# Swapping side chains in an antibody against a DRBM domain-containing protein

The target is a DRBM domain-containing protein from Candolleomyces.

Target sequence: MSDSTRDYIQMVHNQVAGSQWEHLPNRGSNLHAVRLLVNGVEQGRATATRRNTAKKIIAYAYLRGLGWVPRDEEMES

Starting antibody Fv, numbered sequentially along each chain: VH: QVQLVQSGAEVKKPGSSVKVSCKASGYTDPLYGMHWVRQAPGQGLEWIGYILPYFGSTEYNQNFKDKATITADESTNTAYMELSSLRSEDTAFYFCARRGEGYLYWGQGTTVTVSS VL: DIQLTQSPSSLSASVGDRVTMSCKSSQSLLLIFNGKNNFAWYQQKPGKAPKLLIYWGSTLQSGVPSRFSGSGSGTDFTLTISSLQPEDIATYYCHQLFIPMTFGGGTKLEIK

Predicted structure:
């Protein structure tokens, strides 16, 4: 994602009140594990080779589930 | 177009519980959430909460977090809302609503009446 | 929580009149990433579910008559019916779609 209108991580930061990112232990793996909390409740988790890739996956799925963003075929392929 | 069909009207005694179902038919994005909304007789609309079926996660209006429990069964495209410890002020129409881009798409509503 | 204030609470007009009603939000409803308002208008008739009229602040839903329009941005929104018809008798609700979602108190529209 290079377009600022598709910066899902920043959108969650700016417009989802009570959102927090939490890094999870992933012992014995090269992958980063991350979850999104909203007001203390987990709203998604993912793993990826890069921390921001894991966050982007979660942020997209959350915002799409809220109907705030259109379908993004790159995120769903 | 998505169609939402809710279970039928319920008459309940105070202190009991009720579980309302909402079945979706037609194609919808599997990421889209299912919402529940209350409308007391002669009153406006009040958002209860939602479930994101993909993650199985929920978020509630704080006024309902100890009253309502929202669940879903992805295999049947059905969401449920259970109301516990019913009181007379829980008498209302209860709507399910599916998420779209910038709007909600509504079921027909289910009347829950709580009386002794 | 974001508060929505609808005005007037009730409205009476004649067939053919231009009708406007207002919804004001305590906070901006603009989604920064796309420049659209996270805001919708619904029509509700007695005993029925709300029916979508306008979403993203100003986009007319498919199948809704073109006499309906939505305008405004940020905190101030208006629903307009350009030529009132008898079938437009209903209560109209505005809706903001941030979490927690909230609805306006409604505008009840009647024909004189």
């Amino acid at each position: 994602m290079s377009d600022s209108t598709r910066d899902y991580i920043q959108m969650v930061h700016n417009q989802v009140a009570g959102s927090q990112w939490e890094h999870l232990p992933n012992r014995g793996s090269n992958l980063h594990a991350v979850r999104l909390l909203v007001n203390g409740v987990e709203q998604g988790r993912a793993t990826a080779t890069r921390r921001n890739t894991a966050k982007k996956i979660i942020a997209y799925a959350y915002l799409r589930g809220l109907g705030w963003v259109p379908r993004d075929e790159e995120m769903e392929s | 177009q998505v169609q939402l069909v809710q279970s039928g009207a319920e008459v309940k005694k105070p202190g009991s519980s009720v579980k309302v179902s909402c079945k979706a038919s037609g194609y919808t994005d599997p990421l889209y959430g299912m919402h529940w909304v209350r409308q007391a007789p002669g009153q406006g609309l009040e958002w209860i909460g939602y479930i994101l079926p993909y993650f199985g996660s929920t978020e509630y209006n704080q006024n309902f977090k100890d009253k309502a429990t929202i669940t879903a069964d992805e295999s049947t495209n059905t969401a449920y809302m259970e109301l516990s410890s019913l009181r007379s002020e829980d008498t209302a129409f209860y709507f399910c609503a599916r998420r779209g881009e910038g709007y909600l798409y509504w079921g027909q509503g289910t009347t829950v009446t709580v009386s002794s | 929580d974001i508060q929505l204030t609808q005005s007037p609470s009730s409205l009476s007009a004649s067939v053919g009149d231009r009708v406007t009603m207002s919804c004001k939000s305590s906070q901006s409803l603009l989604l920064i990433f796309n420049g659209k308002n996270n805001f919708a208008w619904y029509q509700q008739k007695p005993g029925k579910a709300p029916k979508l009229l306008i979403y993203w602040g100003s986009t007319l839903q498919s199948g809704v008559p073109s006499r309906f329009s939505g305008s405004g941005s940020g905190t101030d929104f208006t629903l307009t019916i350009s030529s009132l018809q008898p079938e437009d008798i209903a209560t109209y609700y505005c809706h903001q779609l941030f979490i927690p979602m909230t609805f306006g108190g409604g505008t009840k529209l009647e024909i004189k």

All structures and binding effects described here are computed predictions, not experimental measurements.

## 1. What does heavy-chain Tyr32Arg/Gly33Tyr do to the complex?

The pair is predicted to destabilize it severely, so the starting antibody remains the working design. In CDR-H1, Tyr32 hydrogen-bonds to target Arg64, and Gly33 pairs backbone to backbone with target Gly65. The mutant cannot be placed reliably on the target. Arginine may repel target Arg64, and tyrosine may be too large for the close approach that glycine allows.

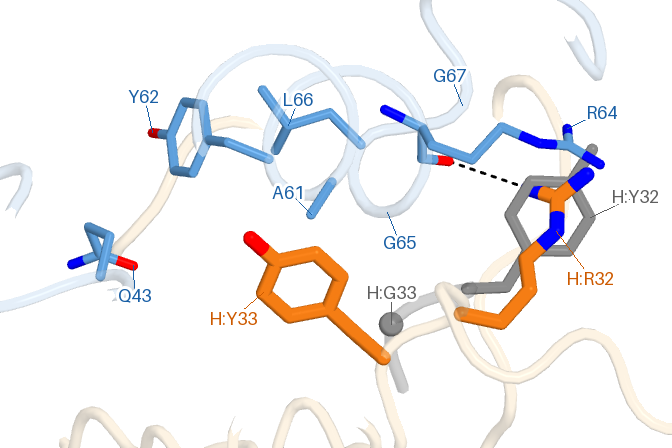
Heavy-chain Tyr32Arg/Gly33Tyr near target Arg64 and Gly65, with old side chains gray, new ones orange and target residues blue. Dashes in these pictures mark polar contacts in a single prediction; the description keeps to bonds found in a majority of the models.

## 2. How does heavy-chain Tyr32Phe/Leu52Pro/Glu101Leu fare?

It is strongly disfavored by the calculation and is dropped. The swaps remove the hydroxyl of Tyr32, the CDR-H2 leucine resting on target Tyr62 and Gly65, and the CDR-H3 glutamate salt-bridged to target Arg64. Proline could distort its loop, but without a dependable structure no single swap can be blamed.

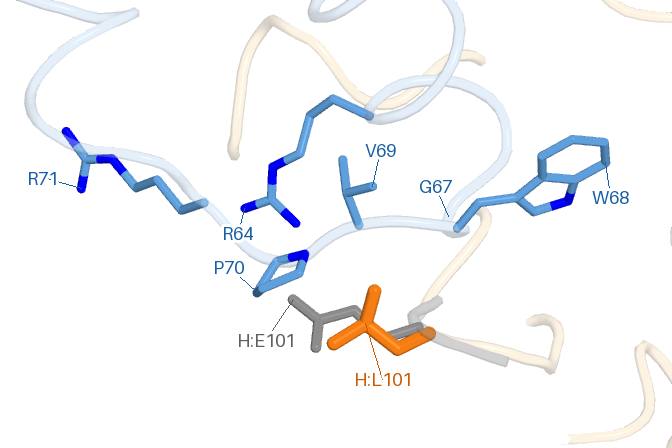
Heavy-chain Glu101Leu beside target Arg64, Val69 and Pro70.

## 3. What follows from heavy-chain Tyr32Ala with light-chain Leu31Trp/Ile99Trp?

This mutant is computed to be highly unfavorable. In the working design, light-chain Leu31 lies against target Met11 and Trp68, and light-chain Ile99 against target Leu66. Tryptophans may overfill these hydrophobic sites while alanine gives up contact with target Arg64, though the mutant's position is too uncertain to tell.

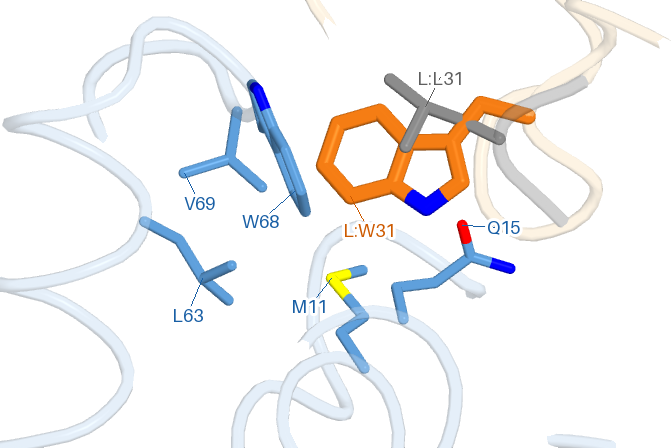
Light-chain Leu31Trp with target Met11, Gln15 and Trp68.

## 4. How does the complex respond to heavy-chain Tyr32Glu/Phe55His/Ser57Asn?

A large destabilization is predicted. Phe55 in CDR-H2 covers target Gln43, Gly44 and Ala61, whereas histidine finds no lasting partner. Glu32 only grazes target Gly65, although Asn57 hydrogen-bonds to the backbone of target Gln43. Heavy-chain Tyr50 and Leu52 also lose contacts with target Tyr62, and heavy-chain Arg99 loses its bond to target Leu66, suggesting a wider loosening.

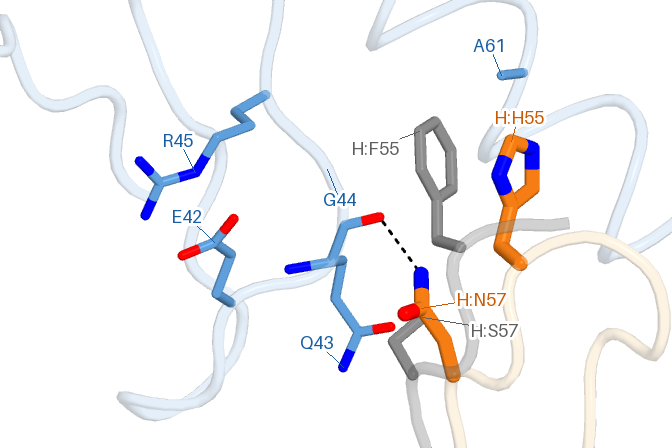
Heavy-chain Phe55His/Ser57Asn near target Gln43, Gly44 and Ala61.

## 5. What is the effect of heavy-chain Tyr32Phe with light-chain Phe98Tyr?

The calculation finds essentially no change, and the working design stays. Heavy-chain Phe32 still lies against target Arg64 and Gly67 without the hydrogen bond, which suggests that bond is dispensable. In CDR-L3, Tyr98 keeps the contact with target Trp68 but leaves target Gln15. Contacts elsewhere show both gains and losses.

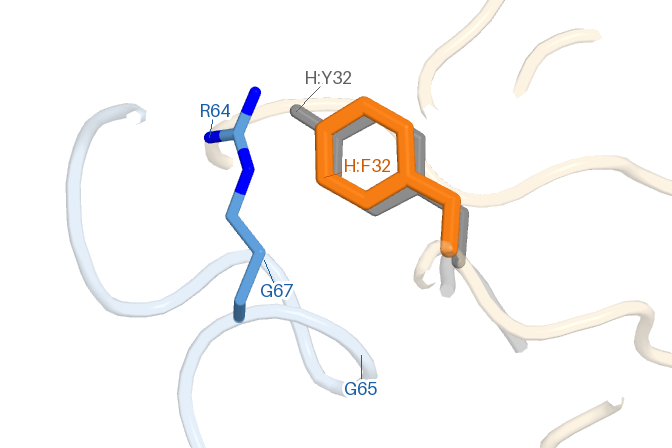
Heavy-chain Tyr32Phe beside target Arg64, Gly65 and Gly67.

## 6. Where does heavy-chain Tyr32Ala/Gly100Arg/Gly102Val lead?

These swaps are predicted to destabilize the complex greatly. In CDR-H3, Gly100 skims target Gly67 and Gly102 forms a backbone hydrogen bond with it. No trustworthy arrangement emerges for the mutant. Branched valine may restrict the loop's shape, the new arginine may be repelled by target Arg64, and alanine removes a ring from the interface.

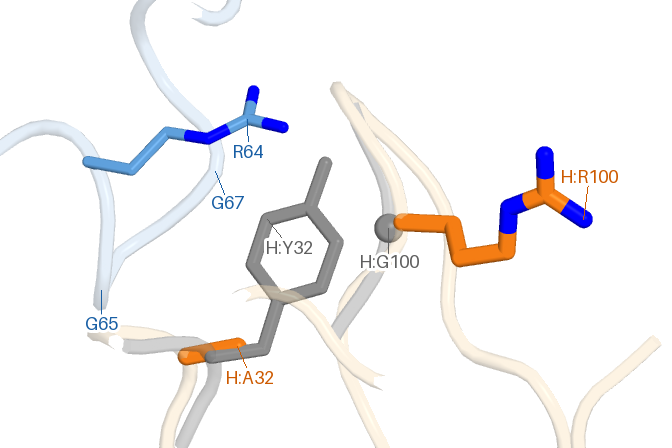
Heavy-chain Tyr32Ala/Gly100Arg overlaid on the working design's pose, near target Arg64 and Gly67.

## 7. How does heavy-chain Tyr50Phe/Phe55Ile with light-chain Phe98Leu compare?

It is computed to be much less favorable than the working design. Heavy-chain Phe50 stays on target Leu66 but cannot hydrogen-bond to target Tyr62. Heavy-chain Ile55 reaches target Gly44 and Ala61 but misses Gln43, and light-chain Leu98 retains target Trp68 but loses Gln15. Although all three new residues are hydrophobic, aliphatic side chains may be poor substitutes for flat rings here.

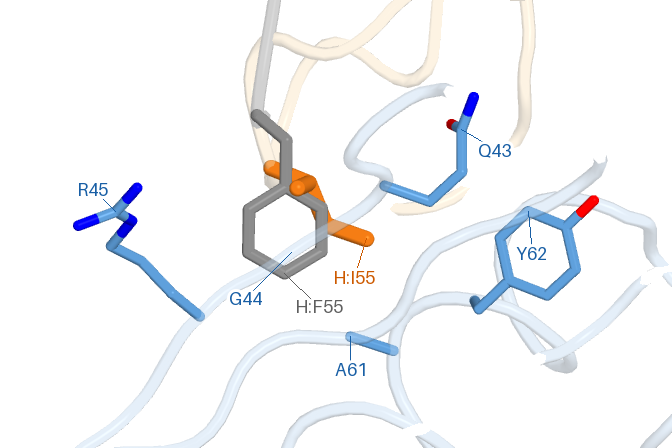
Heavy-chain Phe55Ile with target Gln43, Gly44 and Ala61.

## 8. What happens with heavy-chain Asp29Glu/Leu52Ile?

The calculation heavily disfavors the pair and yields no reliable binding geometry. Asp29 in CDR-H1 forms a salt bridge with target Arg64, and glutamate carries the same charge one carbon farther out. Isoleucine branches closer to the backbone than Leu52, which may spoil the fit against target Tyr62 and Gly65. Conservative swaps can still be costly.

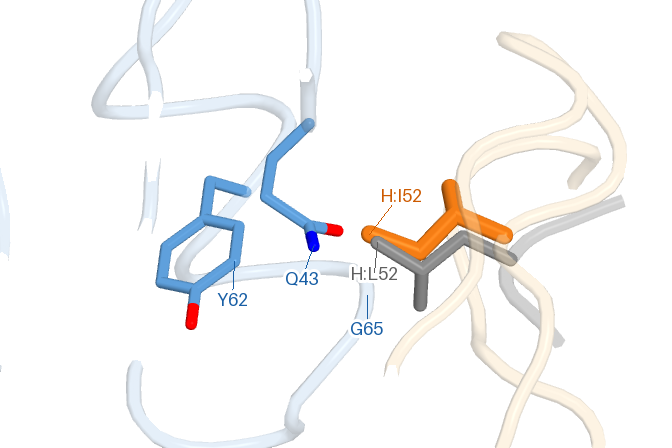
Heavy-chain Leu52Ile near target Gln43, Tyr62 and Gly65.

## 9. What comes of heavy-chain Leu31Val/Tyr50Phe with light-chain Phe33Ile?

The predicted effect is about neutral, and the swaps are not kept. Heavy-chain Val31 holds target Arg64 but loses Ala61, while heavy-chain Phe50 gives up the bond to target Tyr62. Light-chain Ile33 keeps target Met11 and Val69 but loses Thr5 and Pro70. New packing of heavy-chain Glu59 on target Tyr62 may compensate, or the lost contacts may matter little.

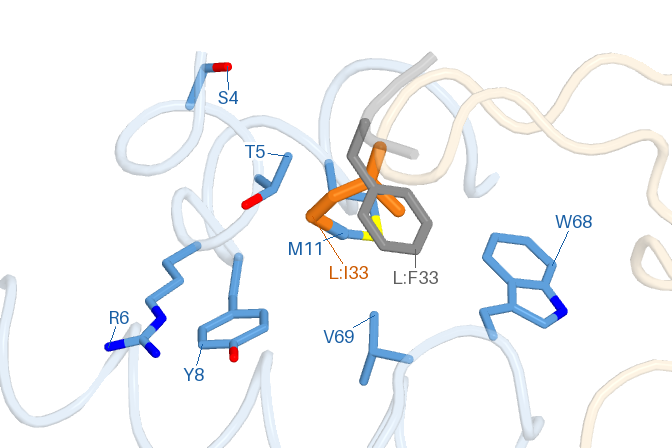
Light-chain Phe33Ile among target Thr5, Met11 and Val69.

## 10. How is heavy-chain Asp29Arg/Gly33Leu received?

This mutant is predicted to destabilize the complex sharply, and its placement is unresolved. Arginine puts a positive charge where Asp29 pairs with target Arg64. Leucine adds bulk where Gly33 meets the backbone of target Gly65. As in the first mutant, repulsion and crowding are both plausible.

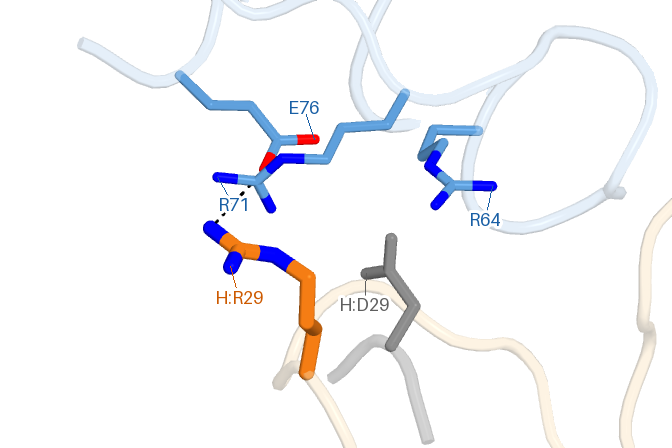
Heavy-chain Asp29Arg with target Arg64, Arg71 and Glu76.

## 11. What does heavy-chain Phe55Ser/Glu101Lys bring?

The result is computed to be very unfavorable. Serine is probably too small to replace the Phe55 ring over target Gln43, Gly44 and Ala61. Lysine reverses the charge of a residue that pairs with target Arg64. Either could explain the result, but the modelled complex is too uncertain to separate them.

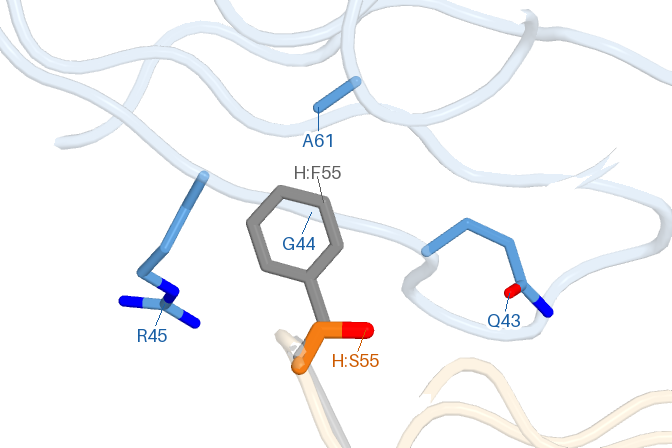
Heavy-chain Phe55Ser superimposed on the working design's pose, by target Gln43, Gly44 and Ala61.

## 12. How does heavy-chain Tyr32Trp/Phe55Gln with light-chain Asn34Leu turn out?

It is disfavored by a wide margin, with no clear docking position. Light-chain Asn34 has no persistent target contact to lose, so the heavy-chain swaps are likelier causes. Tryptophan may crowd target Arg64 and Gly67, and flexible, polar glutamine may cover target Gly44 and Ala61 poorly.

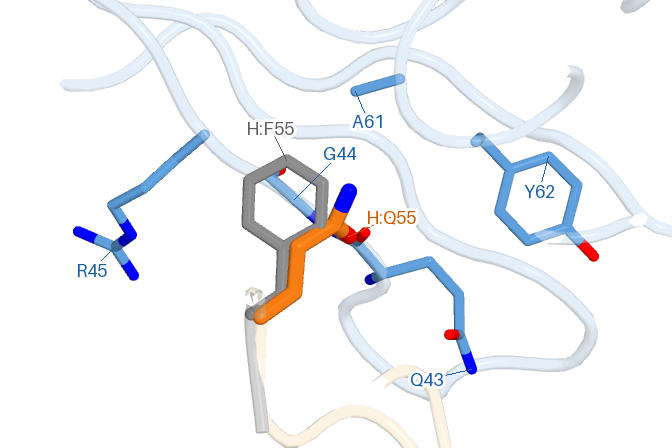
Heavy-chain Phe55Gln placed on the working design's pose, near target Gln43, Gly44 and Ala61.

## 13. What about heavy-chain Gly102Tyr with light-chain Leu97Val/Phe98Val?

A major loss of stability is predicted for the complex. In the working design, light-chain Leu97 hydrogen-bonds through its backbone to target Trp68, and light-chain Phe98 touches target Gln15 and Trp68. Valines could reshape or shrink this patch, and tyrosine may not fit where heavy-chain Gly102 meets target Gly67. No dependable mutant structure is available to check either idea.

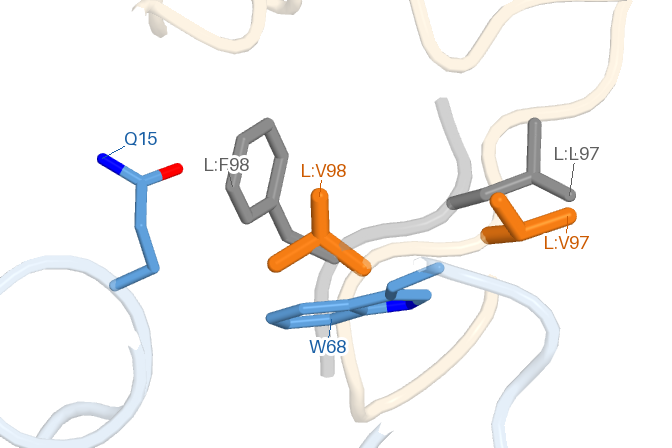
Light-chain Leu97Val/Phe98Val beside target Gln15 and Trp68.

## 14. What results from heavy-chain Arg99Leu/Gly100Met with light-chain Leu30Tyr?

The combination is computed to be unfavorable, so the working design is still the starting antibody. Heavy-chain Leu99 rests on target Leu66 and Gly67 as arginine does, but its side chain cannot donate a hydrogen bond to the target backbone. The bond from heavy-chain Gly102 to target Gly67 also disappears. Heavy-chain Met100 and light-chain Tyr30 preserve their predecessors' contacts, making the loss of arginine a plausible cause.

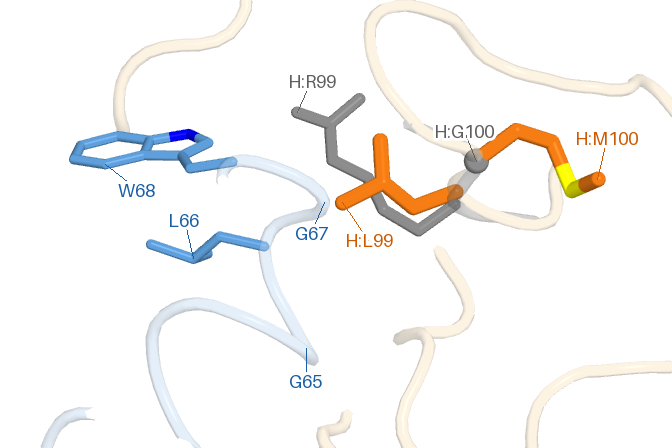
Heavy-chain Arg99Leu/Gly100Met near target Leu66 and Gly67.

## 15. How does heavy-chain Leu31Tyr/Tyr32Gln/Gly100Glu fare?

It is predicted to stabilize the complex and becomes the working design, with all three swaps carried forward. Leu31 touches target Ala61 and Arg64, and the larger Tyr31 extends that patch to target Tyr60 and Glu76. Gln32 only brushes target Arg64 and Gly65, while Glu100 has little contact with target Gly67.

The backbone bonds from heavy-chain Gly102 to target Gly67 and from light-chain Leu97 to target Trp68 are lost. Broader coverage of the target's helical surface by the new ring may outweigh these losses, though Leu31Tyr is not tested alone.

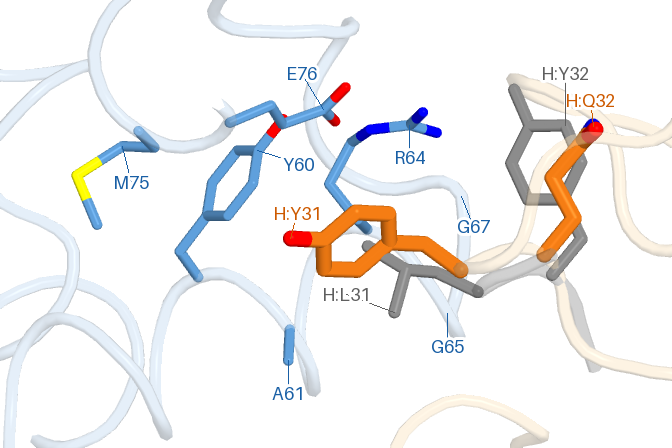
Heavy-chain Leu31Tyr/Tyr32Gln with target Tyr60, Ala61, Arg64 and Glu76.

## 16. What does heavy-chain Leu52Ile/Glu100Gly with light-chain Asn38Ala do?

The calculation strongly disfavors it, and it is set aside. Heavy-chain Ile52 keeps target Tyr62 but loses Gly65, and heavy-chain Gly33 loses its bond to that same glycine. The other swapped positions make only glancing contact before and after. The backbone bonds of heavy-chain Gly102 and light-chain Leu97 return without rescuing the mutant. Together with mutant 8, this suggests that leucine's shape matters beside target Gly65.

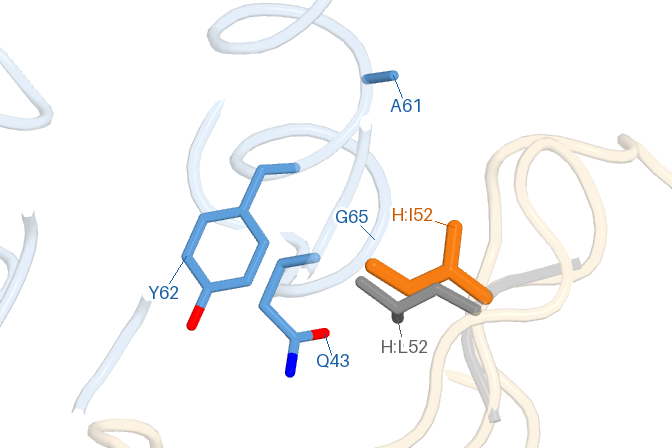
Heavy-chain Leu52Ile beside target Ala61, Tyr62 and Gly65.

## 17. Where does heavy-chain Thr58Phe with light-chain Ile32Arg/Ile99Thr land?

It is computed to be roughly level with the working design and is not adopted. Heavy-chain Phe58 loses the backbone bond to target Gln43. Light-chain Arg32 keeps its backbone bond to target Gln15 but not the packing, and light-chain Thr99 scarcely reaches target Leu66. The contacts reveal no compensating gain, so these positions appear tolerant.

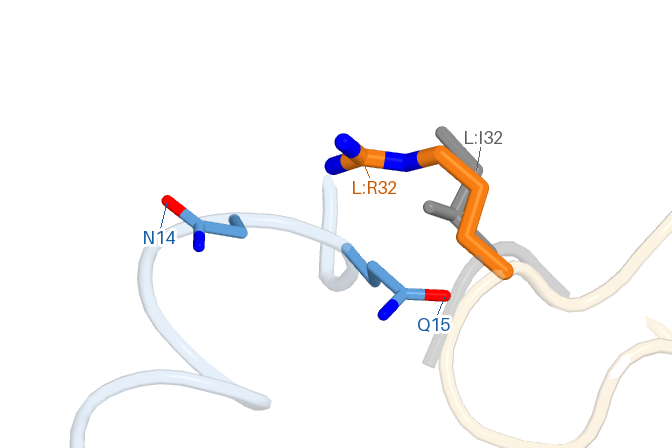
Light-chain Ile32Arg near target Asn14 and Gln15.

## 18. What is the effect of heavy-chain Tyr50Gln/Glu101Leu?

The pair is strongly favored by the calculation, and both swaps are kept. In the working design, Glu101 touches target Pro70 but no longer shows its original salt bridge. Leu101 spreads across target Gly67, Val69 and Pro70, a largely nonpolar loop that plausibly suits leucine better than a carboxylate.

Gln50 nearly abandons the contact that tyrosine makes with target Leu66. Meanwhile, heavy-chain Glu59 gains packing on target Tyr62, and heavy-chain Tyr27 gains a hydrogen bond to target Arg71. Neither swap is isolated, and Glu101Leu also occurs in the disfavored mutant 2, so accompanying changes seem to matter.

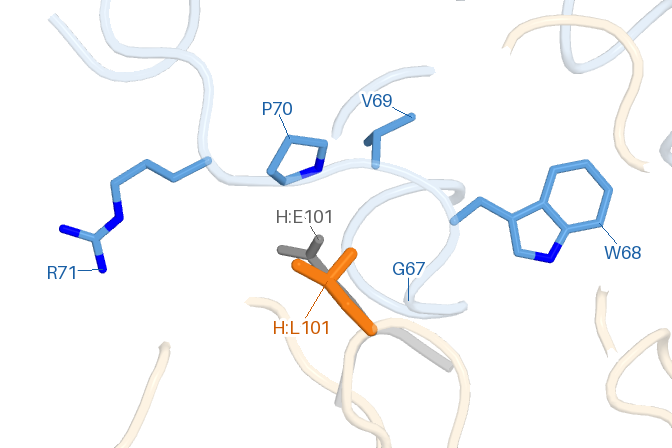
Heavy-chain Glu101Leu with target Gly67, Val69 and Pro70.

## The resulting design and what the target wants

Mutant 18 is the best design overall and is predicted to form a far more stable complex than the starting antibody. It carries heavy-chain Leu31Tyr/Tyr32Gln/Tyr50Gln/Gly100Glu/Glu101Leu and an unchanged light chain.

Final sequence: VH: QVQLVQSGAEVKKPGSSVKVSCKASGYTDPYQGMHWVRQAPGQGLEWIGQILPYFGSTEYNQNFKDKATITADESTNTAYMELSSLRSEDTAFYFCARRELGYLYWGQGTTVTVSS VL: DIQLTQSPSSLSASVGDRVTMSCKSSQSLLLIFNGKNNFAWYQQKPGKAPKLLIYWGSTLQSGVPSRFSGSGSGTDFTLTISSLQPEDIATYYCHQLFIPMTFGGGTKLEIK

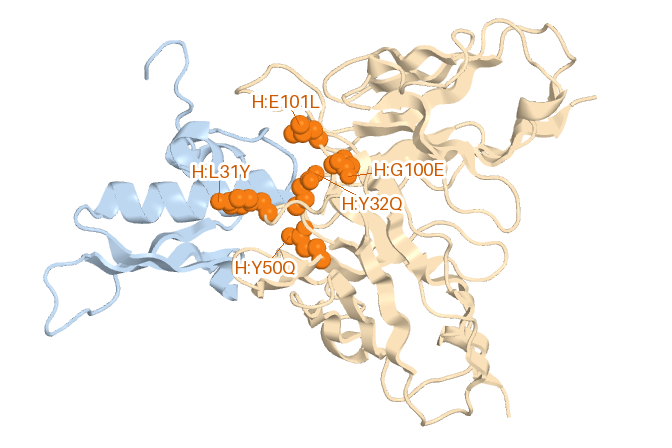
The whole final complex, with the target pale blue, the binder pale orange and side chains that differ from the start as orange spheres.

The predictions favor a close fit along the target's helix and loop from Tyr60 to Pro70. On the heavy chain, that means a broad aromatic residue such as tyrosine at 31 and a nonpolar one such as leucine at 101. They also favor keeping heavy-chain Asp29 opposite target Arg64, heavy-chain Gly33 and Leu52 against target Gly65, the heavy-chain Phe55 ring over target Gln43, Gly44 and Ala61, and heavy-chain Arg99 as a donor to the backbone of target Leu66. Light-chain Leu31, Phe33 and Phe98 supply hydrophobic cover around target Trp68.

Heavy-chain positions 32 and 50 need not be aromatic, and heavy-chain 58 and light-chain 32, 33 and 99 appear to tolerate some change. The calculations disfavor mutants that add bulk at heavy-chain Gly33 or Gly102, put positive charge at heavy-chain 29 or 101, or replace heavy-chain Leu52 or Phe55, even with isoleucine. Because every mutant combines swaps, each of these preferences is an inference from the predicted pattern.